# Nanobody Substitutions Against a DUF3006 Domain-Containing Protein

The target is a DUF3006 domain-containing protein from Clostridiaceae.

Target sequence: MKVLIDRFEGDYAVCERENREIINIEKYKIPKEAKEGDVLIIENDRIIIDKEETEKRKKEIEALTDDIWE

Starting nanobody sequence: QVQLVETGGGLVQAGGSLRLSCAASGRTASIAIMAWFRQAPGTEREFVALIKRNGDTKYADSVKGRFVISRDNDKNMAYLQMNSLKSEDTAIYYCGARTIYIPLGSSYYEDYDYWGQGTQVTVSS

Predicted complex (target, then binder):
């Protein structure tokens, strides 16, 4: 299962699934280096950062900001 | 949804300095750009500076060399350091954010602009 980290609130990461369902994940269960906007892979209570998907999404968003607010 | 709150405005003498802060809350991961705009009475809102999540910046010609925008992505804060202030810089300063949201597994995106309530900066001669 993949989720997108939207924000951190207290002891939780507020995350979003592909169907836009919000799930809260306790911070101690996720990698300490995880940040807002990172994509996580969740398998059998193991949670890791999907670095490839995370970087792909960052580049896509950067391309969409090239001409705004001029 | 994103909420923006500006702080740091006030009265300062010409030639002085002031630092504005903007705190973002809500769906902050989607914030791609943070920016400052300003509006003096009887004028249209004008662009001052922007900073992208990757650190890229852009400034209006009228503030280049005097103002520095910065951003702390971990705290969802943007800052505007205003130096060598002039009476022409007197305005209400608004923090803005542009969100770009790409749902997981999607090829489309949504974008929205959000604005704070503004903070007054007054530069006396």
């Amino acid at each position: 299962m993949k989720v997108l980290i939207d924000r951190f609130e207290g002891d939780y990461a507020v995350c979003e699934r592909e169907n836009r369902e919000i799930i809260n994940i306790e911070k101690y269960k996720i990698p300490k280096e995880a940040k807002e906007g990172d994509v996580l892979i969740i398998e059998n209570d193991r949670i890791i950062i999907d670095k490839e998907e995370t970087e792909k999404r960052k580049k896509e968003i950067e391309a969409l900001t090239d001409d705004i607010w001029e | 949804q994103v909420q923006l709150v500006e702080t740091g405005g006030g009265l300062v003498q010409a030639g002085g300095s002031l630092r504005l802060s903007c705190a973002a809350s809500g769906r902050t991961a989607s914030i791609a750009i943070m920016a400052w705009f300003r509006q003096a009475p009887g004028t249209e809102r004008e662009f001052v500076a922007l900073i992208k999540r990757n650190g890229d910046t852009k400034y209006a010609d009228s503030v280049k060399g005097r103002f520095v925008i910065s951003r702390d992505n971990d705290k969802n804060m943007a800052y505007l350091q205003m130096n060598s202030l002039k009476s022409e810089d007197t305005a209400i300063y608004y923090c803005g954010a542009r969100t770009i949201y790409i749902p997981l597994g999607s090829s489309y995106y949504e974008d929205y602009d959000y604005w704070g309530q503004g903070t007054q900066v007054t530069v006396s001669s």

All structures and binding outcomes here are computed predictions; none was measured in an assay.

## A29S/I100L

True or false: A29S/I100L makes the starting design, the first running best, a weaker binder of the target. Ala29, in CDR1, shares a backbone-to-backbone hydrogen bond with target Asp6 and packs against target Asp6 and Glu36. Ile100, in CDR3, packs against target Ile61 and Leu64.

Prediction: True, it becomes weaker, and the starting design stays the running best. Ser29 touches only Glu36, while Leu100 keeps its contacts and adds target Thr65. The lost backbone pairing at Asp6 may be the cost, though the two substitutions are not separated.

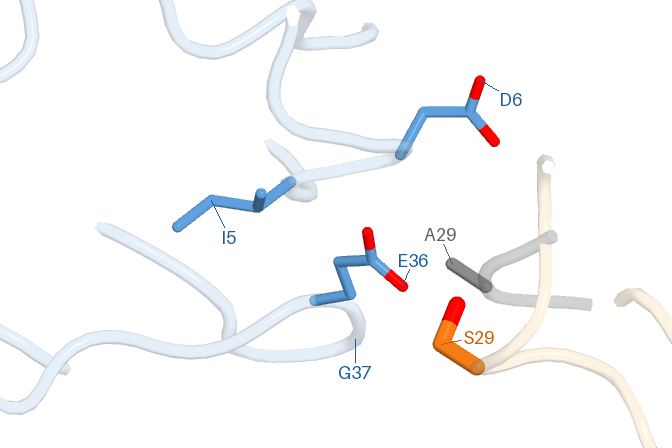
Close-up of A29S with target residues Ile5, Asp6, Glu36 and Gly37; the old side chain is gray, the new one orange and the target's residues blue. The close-ups each come from a single predicted structure, whose polar contacts are dashed; only those that persist from model to model count as bonds in the text.

## A29R/N54H

Should I prioritize A29R/N54H when choosing which binders to make? Ala29 has the Asp6 and Glu36 contacts just described. Asn54, in CDR2, only grazes target Glu62.

Prediction: No particular reason; binding is about unchanged, and the running best stays. Arg29 forms a salt bridge with target Asp6 but loses the backbone hydrogen bond, and His54 packs on Glu62. Elsewhere, binder Asn76 loses its hydrogen bond to target Glu36, and binder Tyr101 its packing on target Glu16. The new charge pairing is probably offset by these losses.

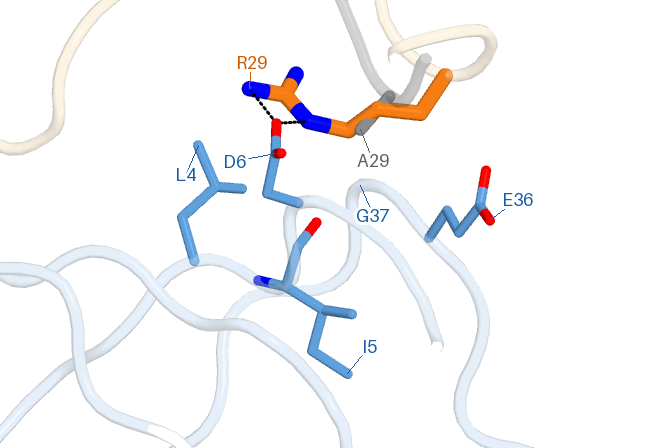
Close-up of A29R with target residues Leu4, Ile5, Asp6, Glu36 and Gly37.

## K52H/R98D

Is binding to the target diminished in the K52H/R98D variant? Lys52, in CDR2, packs on target Thr65 and hydrogen-bonds to its backbone. Arg98, in CDR3, packs on target Trp69.

Prediction: Yes, severely diminished; the running best is kept. The variant's placement on the target is too uncertain for new contacts to be read. One plausible reason is charge: the pair removes positive charge and adds an acid near a target stretch rich in acids, including Glu62, Asp66 and Glu70.

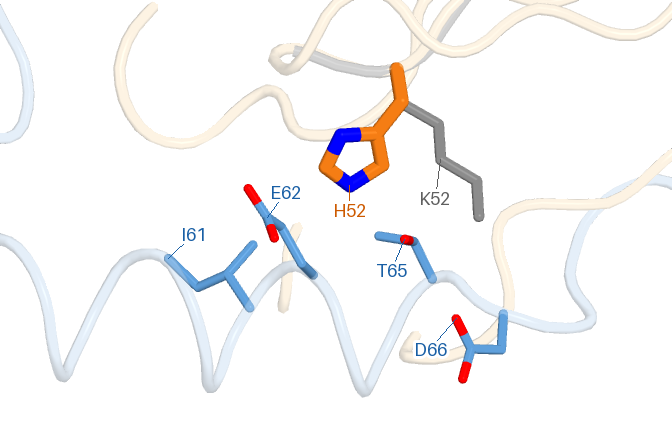
Close-up of K52H, with the variant laid onto the earlier design's pose, and target residues Ile61, Glu62, Thr65 and Asp66.

## A29F/Y101L

Would A29F/Y101L disrupt binding to the target? Ala29 still has its backbone pairing with target Asp6. Tyr101, in CDR3, hydrogen-bonds to target Glu16 and packs against it.

Prediction: Yes, binding is weakened, and the running best does not change. Phe29 packs on target Asp6, Glu36 and Gly37 without the backbone hydrogen bond. Leu101 merely brushes target Leu4. Binder Leu104 gains packing on target Lys2, but Asn76 loses its hydrogen bond to Glu36. Leucine's side chain cannot hydrogen-bond to Glu16, which may explain part of the loss.

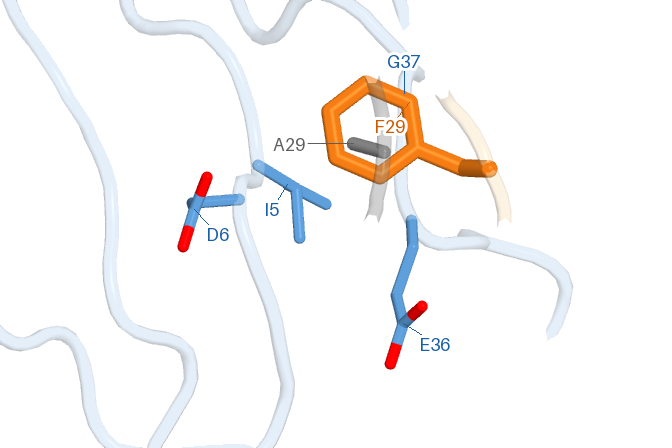
Close-up of A29F with target residues Ile5, Asp6, Glu36 and Gly37.

## R98Y

Tell me whether R98Y affects how the binder binds the target. Arg98 packs on target Trp69, near the target's C-terminal end.

Prediction: It seems to: binding improves, and R98Y is carried forward in the new running best. Tyr98 packs on both target Ile68 and Trp69. An aromatic side chain probably suits this greasy, aromatic patch better than a charged one, and here the substitution stands alone.

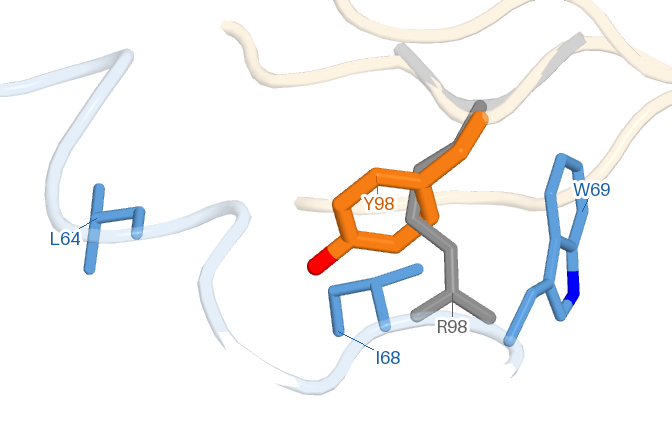
Close-up of R98Y with target residues Leu64, Ile68 and Trp69.

## A29N/D113G

True or false: A29N/D113G makes the binder a weaker binder of the target. Ala29 pairs with target Asp6 through its backbone, and Asp113, in CDR3, lightly touches target Trp69.

Prediction: True, it becomes much weaker; the running best holds. Asn29 packs on target Glu36 and Gly37 but loses Asp6, and Gly113 makes no lasting contact. Binder Tyr101 gains target Leu4 and Pro103 gains target Arg20. However, binder Ala35 and Phe37 come off Trp69, and Lys58 comes off target Glu70. Reduced greasy packing around Trp69 is a likely factor, but neither substitution can be blamed alone.

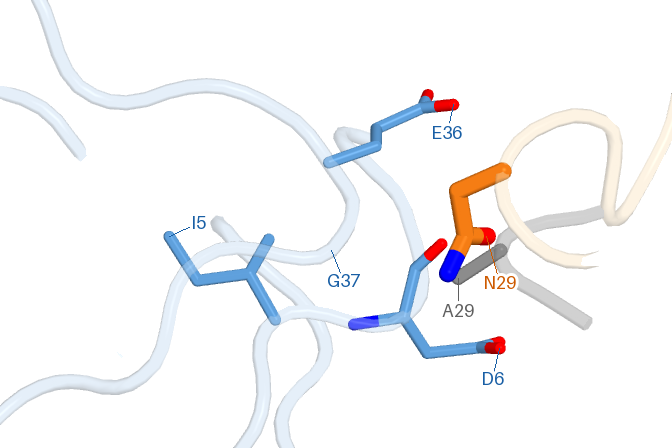
Close-up of A29N with target residues Ile5, Asp6, Glu36 and Gly37.

## Y109I/D113L

Should I prioritize Y109I/D113L when choosing which binders to make? Tyr109, in CDR3, packs on target Leu64, and Asp113 lightly touches target Trp69.

Prediction: No, deprioritize it; binding falls, and the running best remains. Ile109 still packs on Leu64, Leu113 now packs on Trp69, and binder Lys52 gains a salt bridge with target Asp66. Against this, binder Tyr108 loses its hydrogen bond to target Arg20. The contacts do not clearly explain the result.

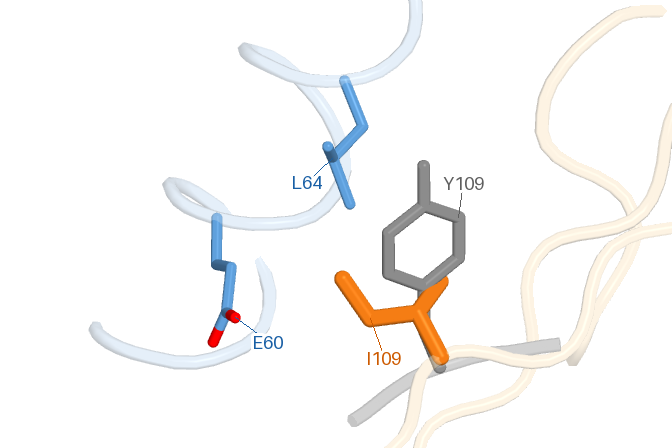
Close-up of Y109I with target residues Glu60 and Leu64.

## Y98R/Y101L

Is binding to the target diminished in the Y98R/Y101L variant? Tyr98 packs on target Ile68 and Trp69; Tyr101 packs on and hydrogen-bonds to target Glu16.

Prediction: Yes, diminished, so both tyrosines stay in the running best. Arg98 keeps Trp69 but loses Ile68, and Leu101 makes only faint contacts with target Leu4, Glu16 and Arg20. Binder Arg27 now sits near Arg20, a like charge, and Tyr108 loses its hydrogen bond to Arg20. Pro103 gains packing on Arg20, and Asp113 a hydrogen bond to Trp69. Undoing the earlier aromatic gain at 98 probably contributes; the share due to Y101L is unknown.

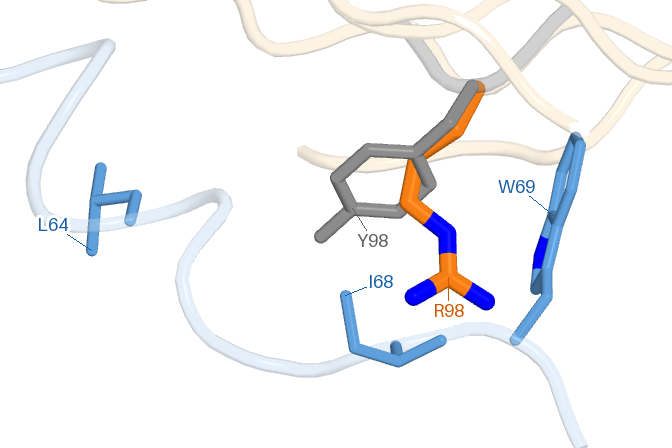
Close-up of Y98R with target residues Leu64, Ile68 and Trp69.

## I102V/L104Q

Would I102V/L104Q disrupt binding to the target? Both residues lie in CDR3. Ile102 makes a backbone hydrogen bond to target Arg57 and packs on target Glu60 and Ile61. Leu104 packs on target Val3, Leu4, Arg17, Glu18 and Val39.

Prediction: Yes, binding is weakened, and the running best is unchanged. Val102 keeps the hydrogen bond and Ile61 but loses Glu60. Gln104 hydrogen-bonds to the backbone of target Glu16 but loses Arg17 and Val39. Binder Lys58 also loses its packing on target Glu70. Polar glutamine is likely a poorer match for the greasy strand residues, though the valine may contribute.

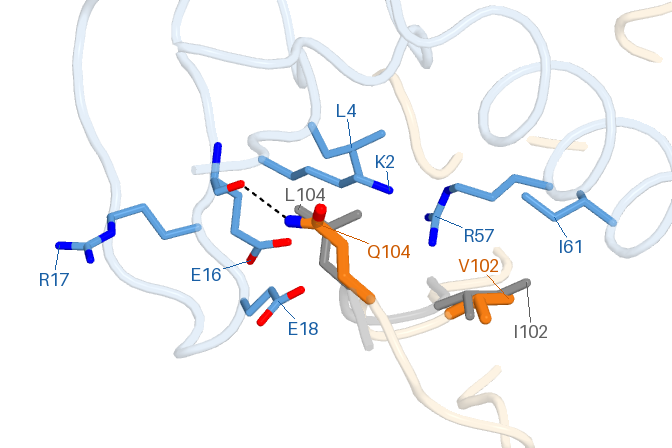
Close-up of L104Q and I102V with target residues Lys2, Leu4, Glu16, Arg17, Glu18, Arg57 and Ile61.

## K58R/D111S

Tell me whether K58R/D111S affects how the binder binds the target. Lys58, in CDR2, packs on target Glu70. Asp111, in CDR3, has no steady contact with the target.

Prediction: It seems to: binding improves, and both substitutions enter the new running best. Arg58 keeps Glu70 and adds a hydrogen bond to the backbone of target Trp69. Ser111 still touches nothing steadily, while binder Asn54 now packs on target Glu62. Arginine's extra hydrogen-bonding capacity may help, but D111S is not ruled out as a contributor.

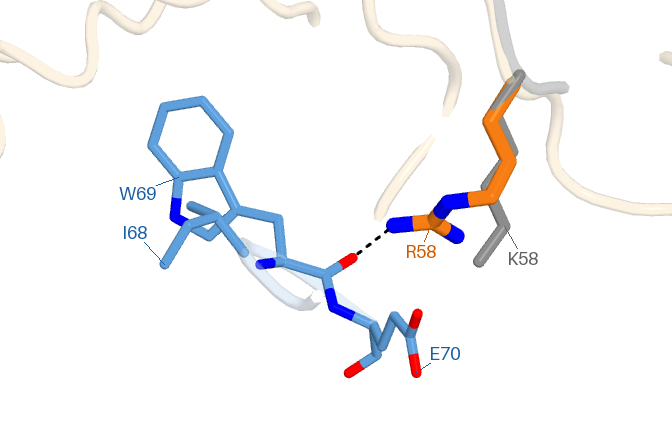
Close-up of K58R with target residues Ile68, Trp69 and Glu70.

## T28I/R58K

True or false: T28I/R58K makes the binder a weaker binder of the target. Thr28, in CDR1, hydrogen-bonds to target Glu36. Arg58 has the Trp69 backbone hydrogen bond and Glu70 packing.

Prediction: False; its binding barely shifts, and the running best stays. Ile28 makes a backbone hydrogen bond to target Asp6 and packs on target Arg7 and Glu36. Lys58 keeps Glu70 but loses the hydrogen bond. Binder Tyr98 and Ile100 gain target Thr65, while Lys52 loses it and Ala29 loses Glu36. Gains and losses seem to cancel, leaving the value of Arg58 itself uncertain.

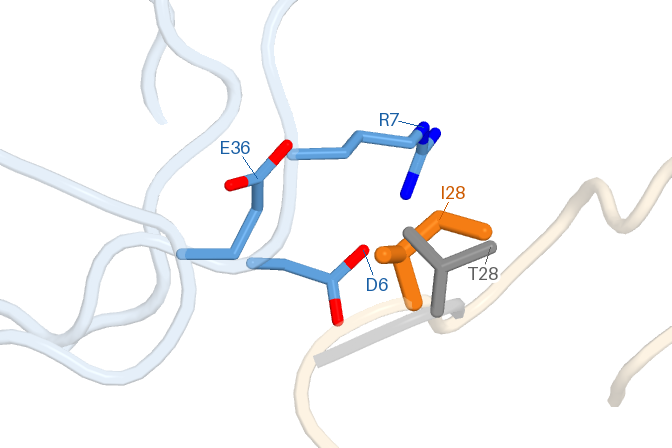
Close-up of T28I with target residues Asp6, Arg7 and Glu36.

## N54S/Y98R

Should I prioritize N54S/Y98R when choosing which binders to make? Asn54 packs on target Glu62, and Tyr98 packs on target Ile68 and Trp69.

Prediction: No, deprioritize it; binding falls, and the running best is retained. Ser54 hydrogen-bonds to Glu62, but Arg98 keeps only Trp69. Binder Ile33 loses Ile68, Leu50 loses Trp69, and Arg58 trades its hydrogen bond to the Trp69 backbone for packing on Ile68. Asp113 gains Trp69, while binder Asp56 sits near Glu62, a like charge. Thinner greasy packing around Ile68 and Trp69 is the likelier cause.

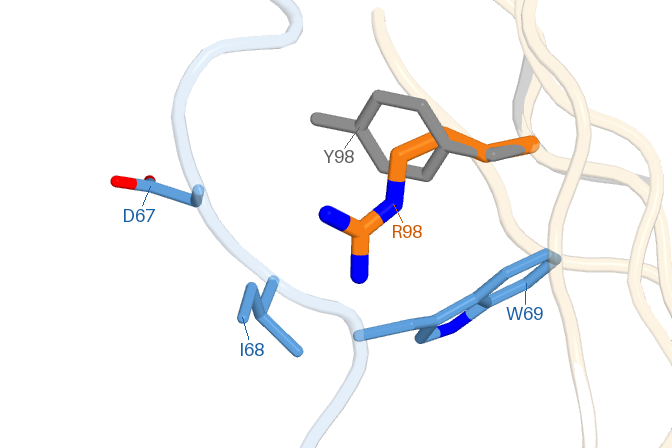
Close-up of Y98R with target residues Asp67, Ile68 and Trp69.

## Y101L/P103G

Is binding to the target diminished in the Y101L/P103G variant? Tyr101 packs on and hydrogen-bonds to target Glu16, and its CDR3 neighbor Pro103 packs on target Arg20.

Prediction: Yes, greatly diminished; the running best survives. Leu101 has no steady contact, and Gly103 offers only a backbone hydrogen bond to target Arg57. Losing the polar link to Glu16 and the packing on Arg20 together may account for the drop, but their shares are unknown.

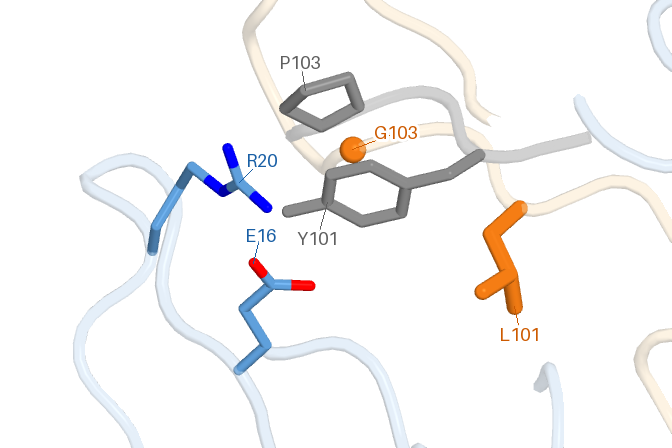
Close-up of P103G and Y101L with target residues Glu16 and Arg20.

## T28K/I102Y

Would T28K/I102Y disrupt binding to the target? Thr28 hydrogen-bonds to target Glu36, and Ile102 makes a backbone hydrogen bond to target Arg57.

Prediction: No, binding looks undisturbed, with no clear gain either, so the running best stands. Lys28 packs on target Arg7 and Glu36 without the hydrogen bond. Tyr102 keeps its backbone hydrogen bond, packs on Arg57, Glu60 and Ile61, and hydrogen-bonds to Glu60. Binder Leu104 gains Arg57 and Asp113 gains Trp69, while Ala29 loses Glu36 and Ile100 loses Ile61. The new contacts are probably balanced by the lost ones.

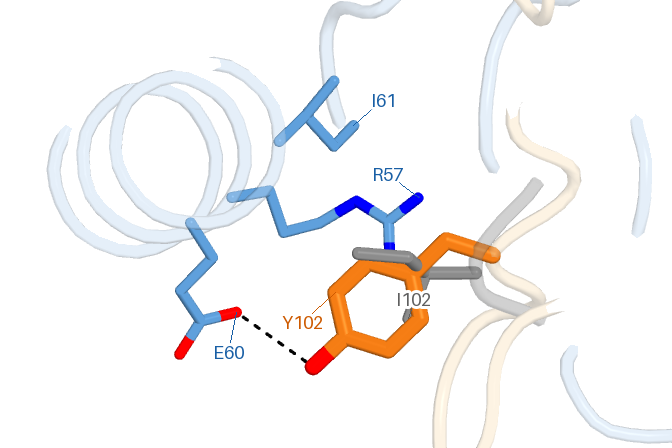
Close-up of I102Y with target residues Arg57, Glu60 and Ile61.

## R27Q/Y101H

Tell me whether R27Q/Y101H affects how the binder binds the target. Arg27, in CDR1, packs on target Asp6 and forms a salt bridge with target Glu16. Tyr101 packs on and hydrogen-bonds to Glu16.

Prediction: It seems to: binding improves, and both substitutions join the new running best. Gln27 keeps Asp6 but gives up the salt bridge. His101 keeps the hydrogen bond without the packing, and binder Ile102 gains target Ile61. The contacts, which show more lost than gained, do not explain the improvement.

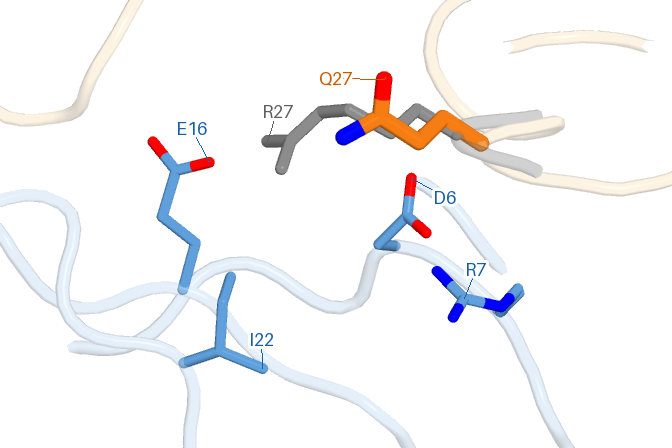
Close-up of R27Q with target residues Asp6, Arg7, Glu16 and Ile22.

## R58Q/Y98R

True or false: R58Q/Y98R makes the binder a weaker binder of the target. Arg58 hydrogen-bonds to the backbone of target Ile68 and Trp69 and packs on target Glu70. Tyr98 packs on Ile68 and Trp69.

Prediction: True, it becomes weaker, and the running best is kept. Gln58 has only a faint touch on Ile68, and Arg98 keeps Trp69 alone. Asp113 gains Trp69, but binder Ile33 loses Ile68, Leu50 loses Trp69, and Lys52 loses its hydrogen bond to target Thr65. Neutral glutamine gives up arginine's charge attraction to Glu70, a plausible cost added to that of losing Tyr98.

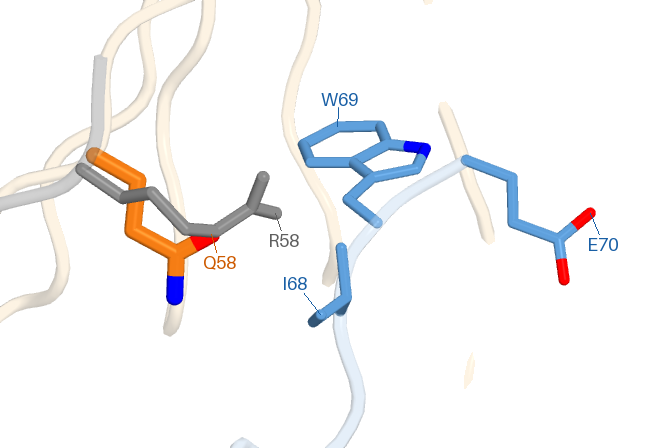
Close-up of R58Q with target residues Ile68, Trp69 and Glu70.

## I33V/I102S

Should I prioritize I33V/I102S when choosing which binders to make? Ile33, in CDR1, packs on target Thr65, Ile68 and Trp69. Ile102 packs on target Ile61 and makes a backbone hydrogen bond to target Arg57.

Prediction: No, deprioritize it; binding falls, and the running best remains. Val33 touches the same three residues, while Ser102 keeps the hydrogen bond but loses Ile61. Small, polar serine probably costs greasy contact, though the smaller valine could also matter.

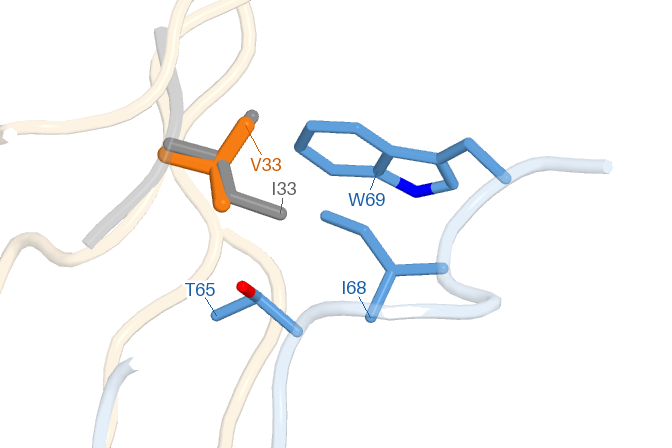
Close-up of I33V with target residues Thr65, Ile68 and Trp69.

## A29L

Is binding to the target diminished in the A29L variant? Ala29 now has backbone hydrogen bonds with both target Asp6 and Glu36, and packs on both.

Prediction: Yes, diminished; Ala29 stays. Leu29 packs on target Leu4, Asp6, Glu36 and Gly37, but both backbone hydrogen bonds vanish. Nearby, Gln27 loses Asp6, Thr28 its hydrogen bond to Glu36, and binder Asp74 its salt bridge with target Lys35. The bulkier side chain probably gains packing at the expense of this polar network.

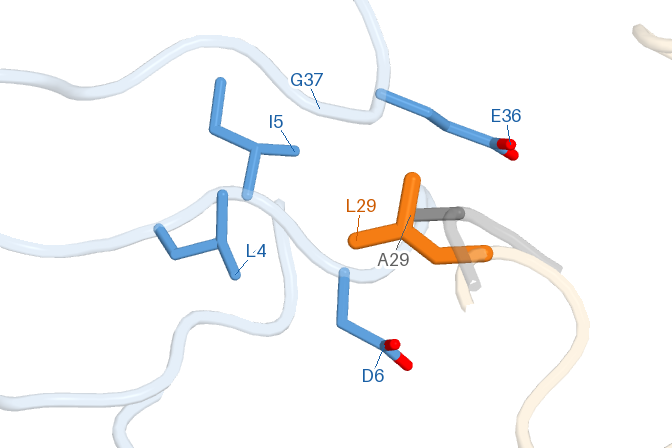
Close-up of A29L with target residues Leu4, Ile5, Asp6, Glu36 and Gly37.

## The Overall Best Design

The overall best is the R27Q/Y101H variant, which also carries R98Y and K58R/D111S. It is predicted to bind far better than the starting design.

Overall best nanobody sequence: QVQLVETGGGLVQAGGSLRLSCAASGQTASIAIMAWFRQAPGTEREFVALIKRNGDTRYADSVKGRFVISRDNDKNMAYLQMNSLKSEDTAIYYCGAYTIHIPLGSSYYESYDYWGQGTQVTVSS

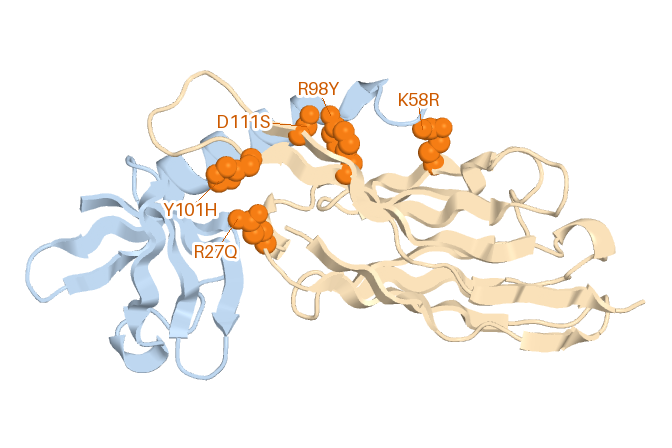
The whole final complex, with the target pale blue, the binder pale orange, and the side chains that differ from the start as orange spheres.

## What This Target Wants from a Binder

The predictions favor an aromatic side chain at position 98, against target Ile68 and Trp69. Tyrosine beats arginine there on its own, and every pair that restores arginine weakens predicted binding. Aspartate appears only in a pair that fares far worse, so an acid there is best avoided.

Position 29 favors small alanine, whose backbone bonds to target Asp6. Leucine alone is worse, and serine, phenylalanine and asparagine all appear in weaker pairs. Arginine, paired with N54H, roughly breaks even.

At 101, the predictions favor a side chain that can hydrogen-bond to target Glu16: tyrosine or histidine. Leucine appears only in weaker pairs. Positions 102 and 104 seem to want greasy side chains against target Ile61 and the strand residues Val3, Leu4 and Val39. Serine at 102 and glutamine at 104 are in losing pairs, though tyrosine at 102 is tolerated alongside T28K.

Arginine at 58 suits the acidic, C-terminal end of the target, but its benefit is never isolated, and lysine with T28I does about as well. Position 28 looks tolerant, since isoleucine and lysine both appear in break-even pairs. Lys52, Pro103, Tyr109 and Asp113 are safest left alone, because each was changed only in pairs that lost. The broad advice is to keep greasy and aromatic packing around Trp69, preserve the polar links to Asp6 and Glu16, and avoid adding acids near the target's acidic end.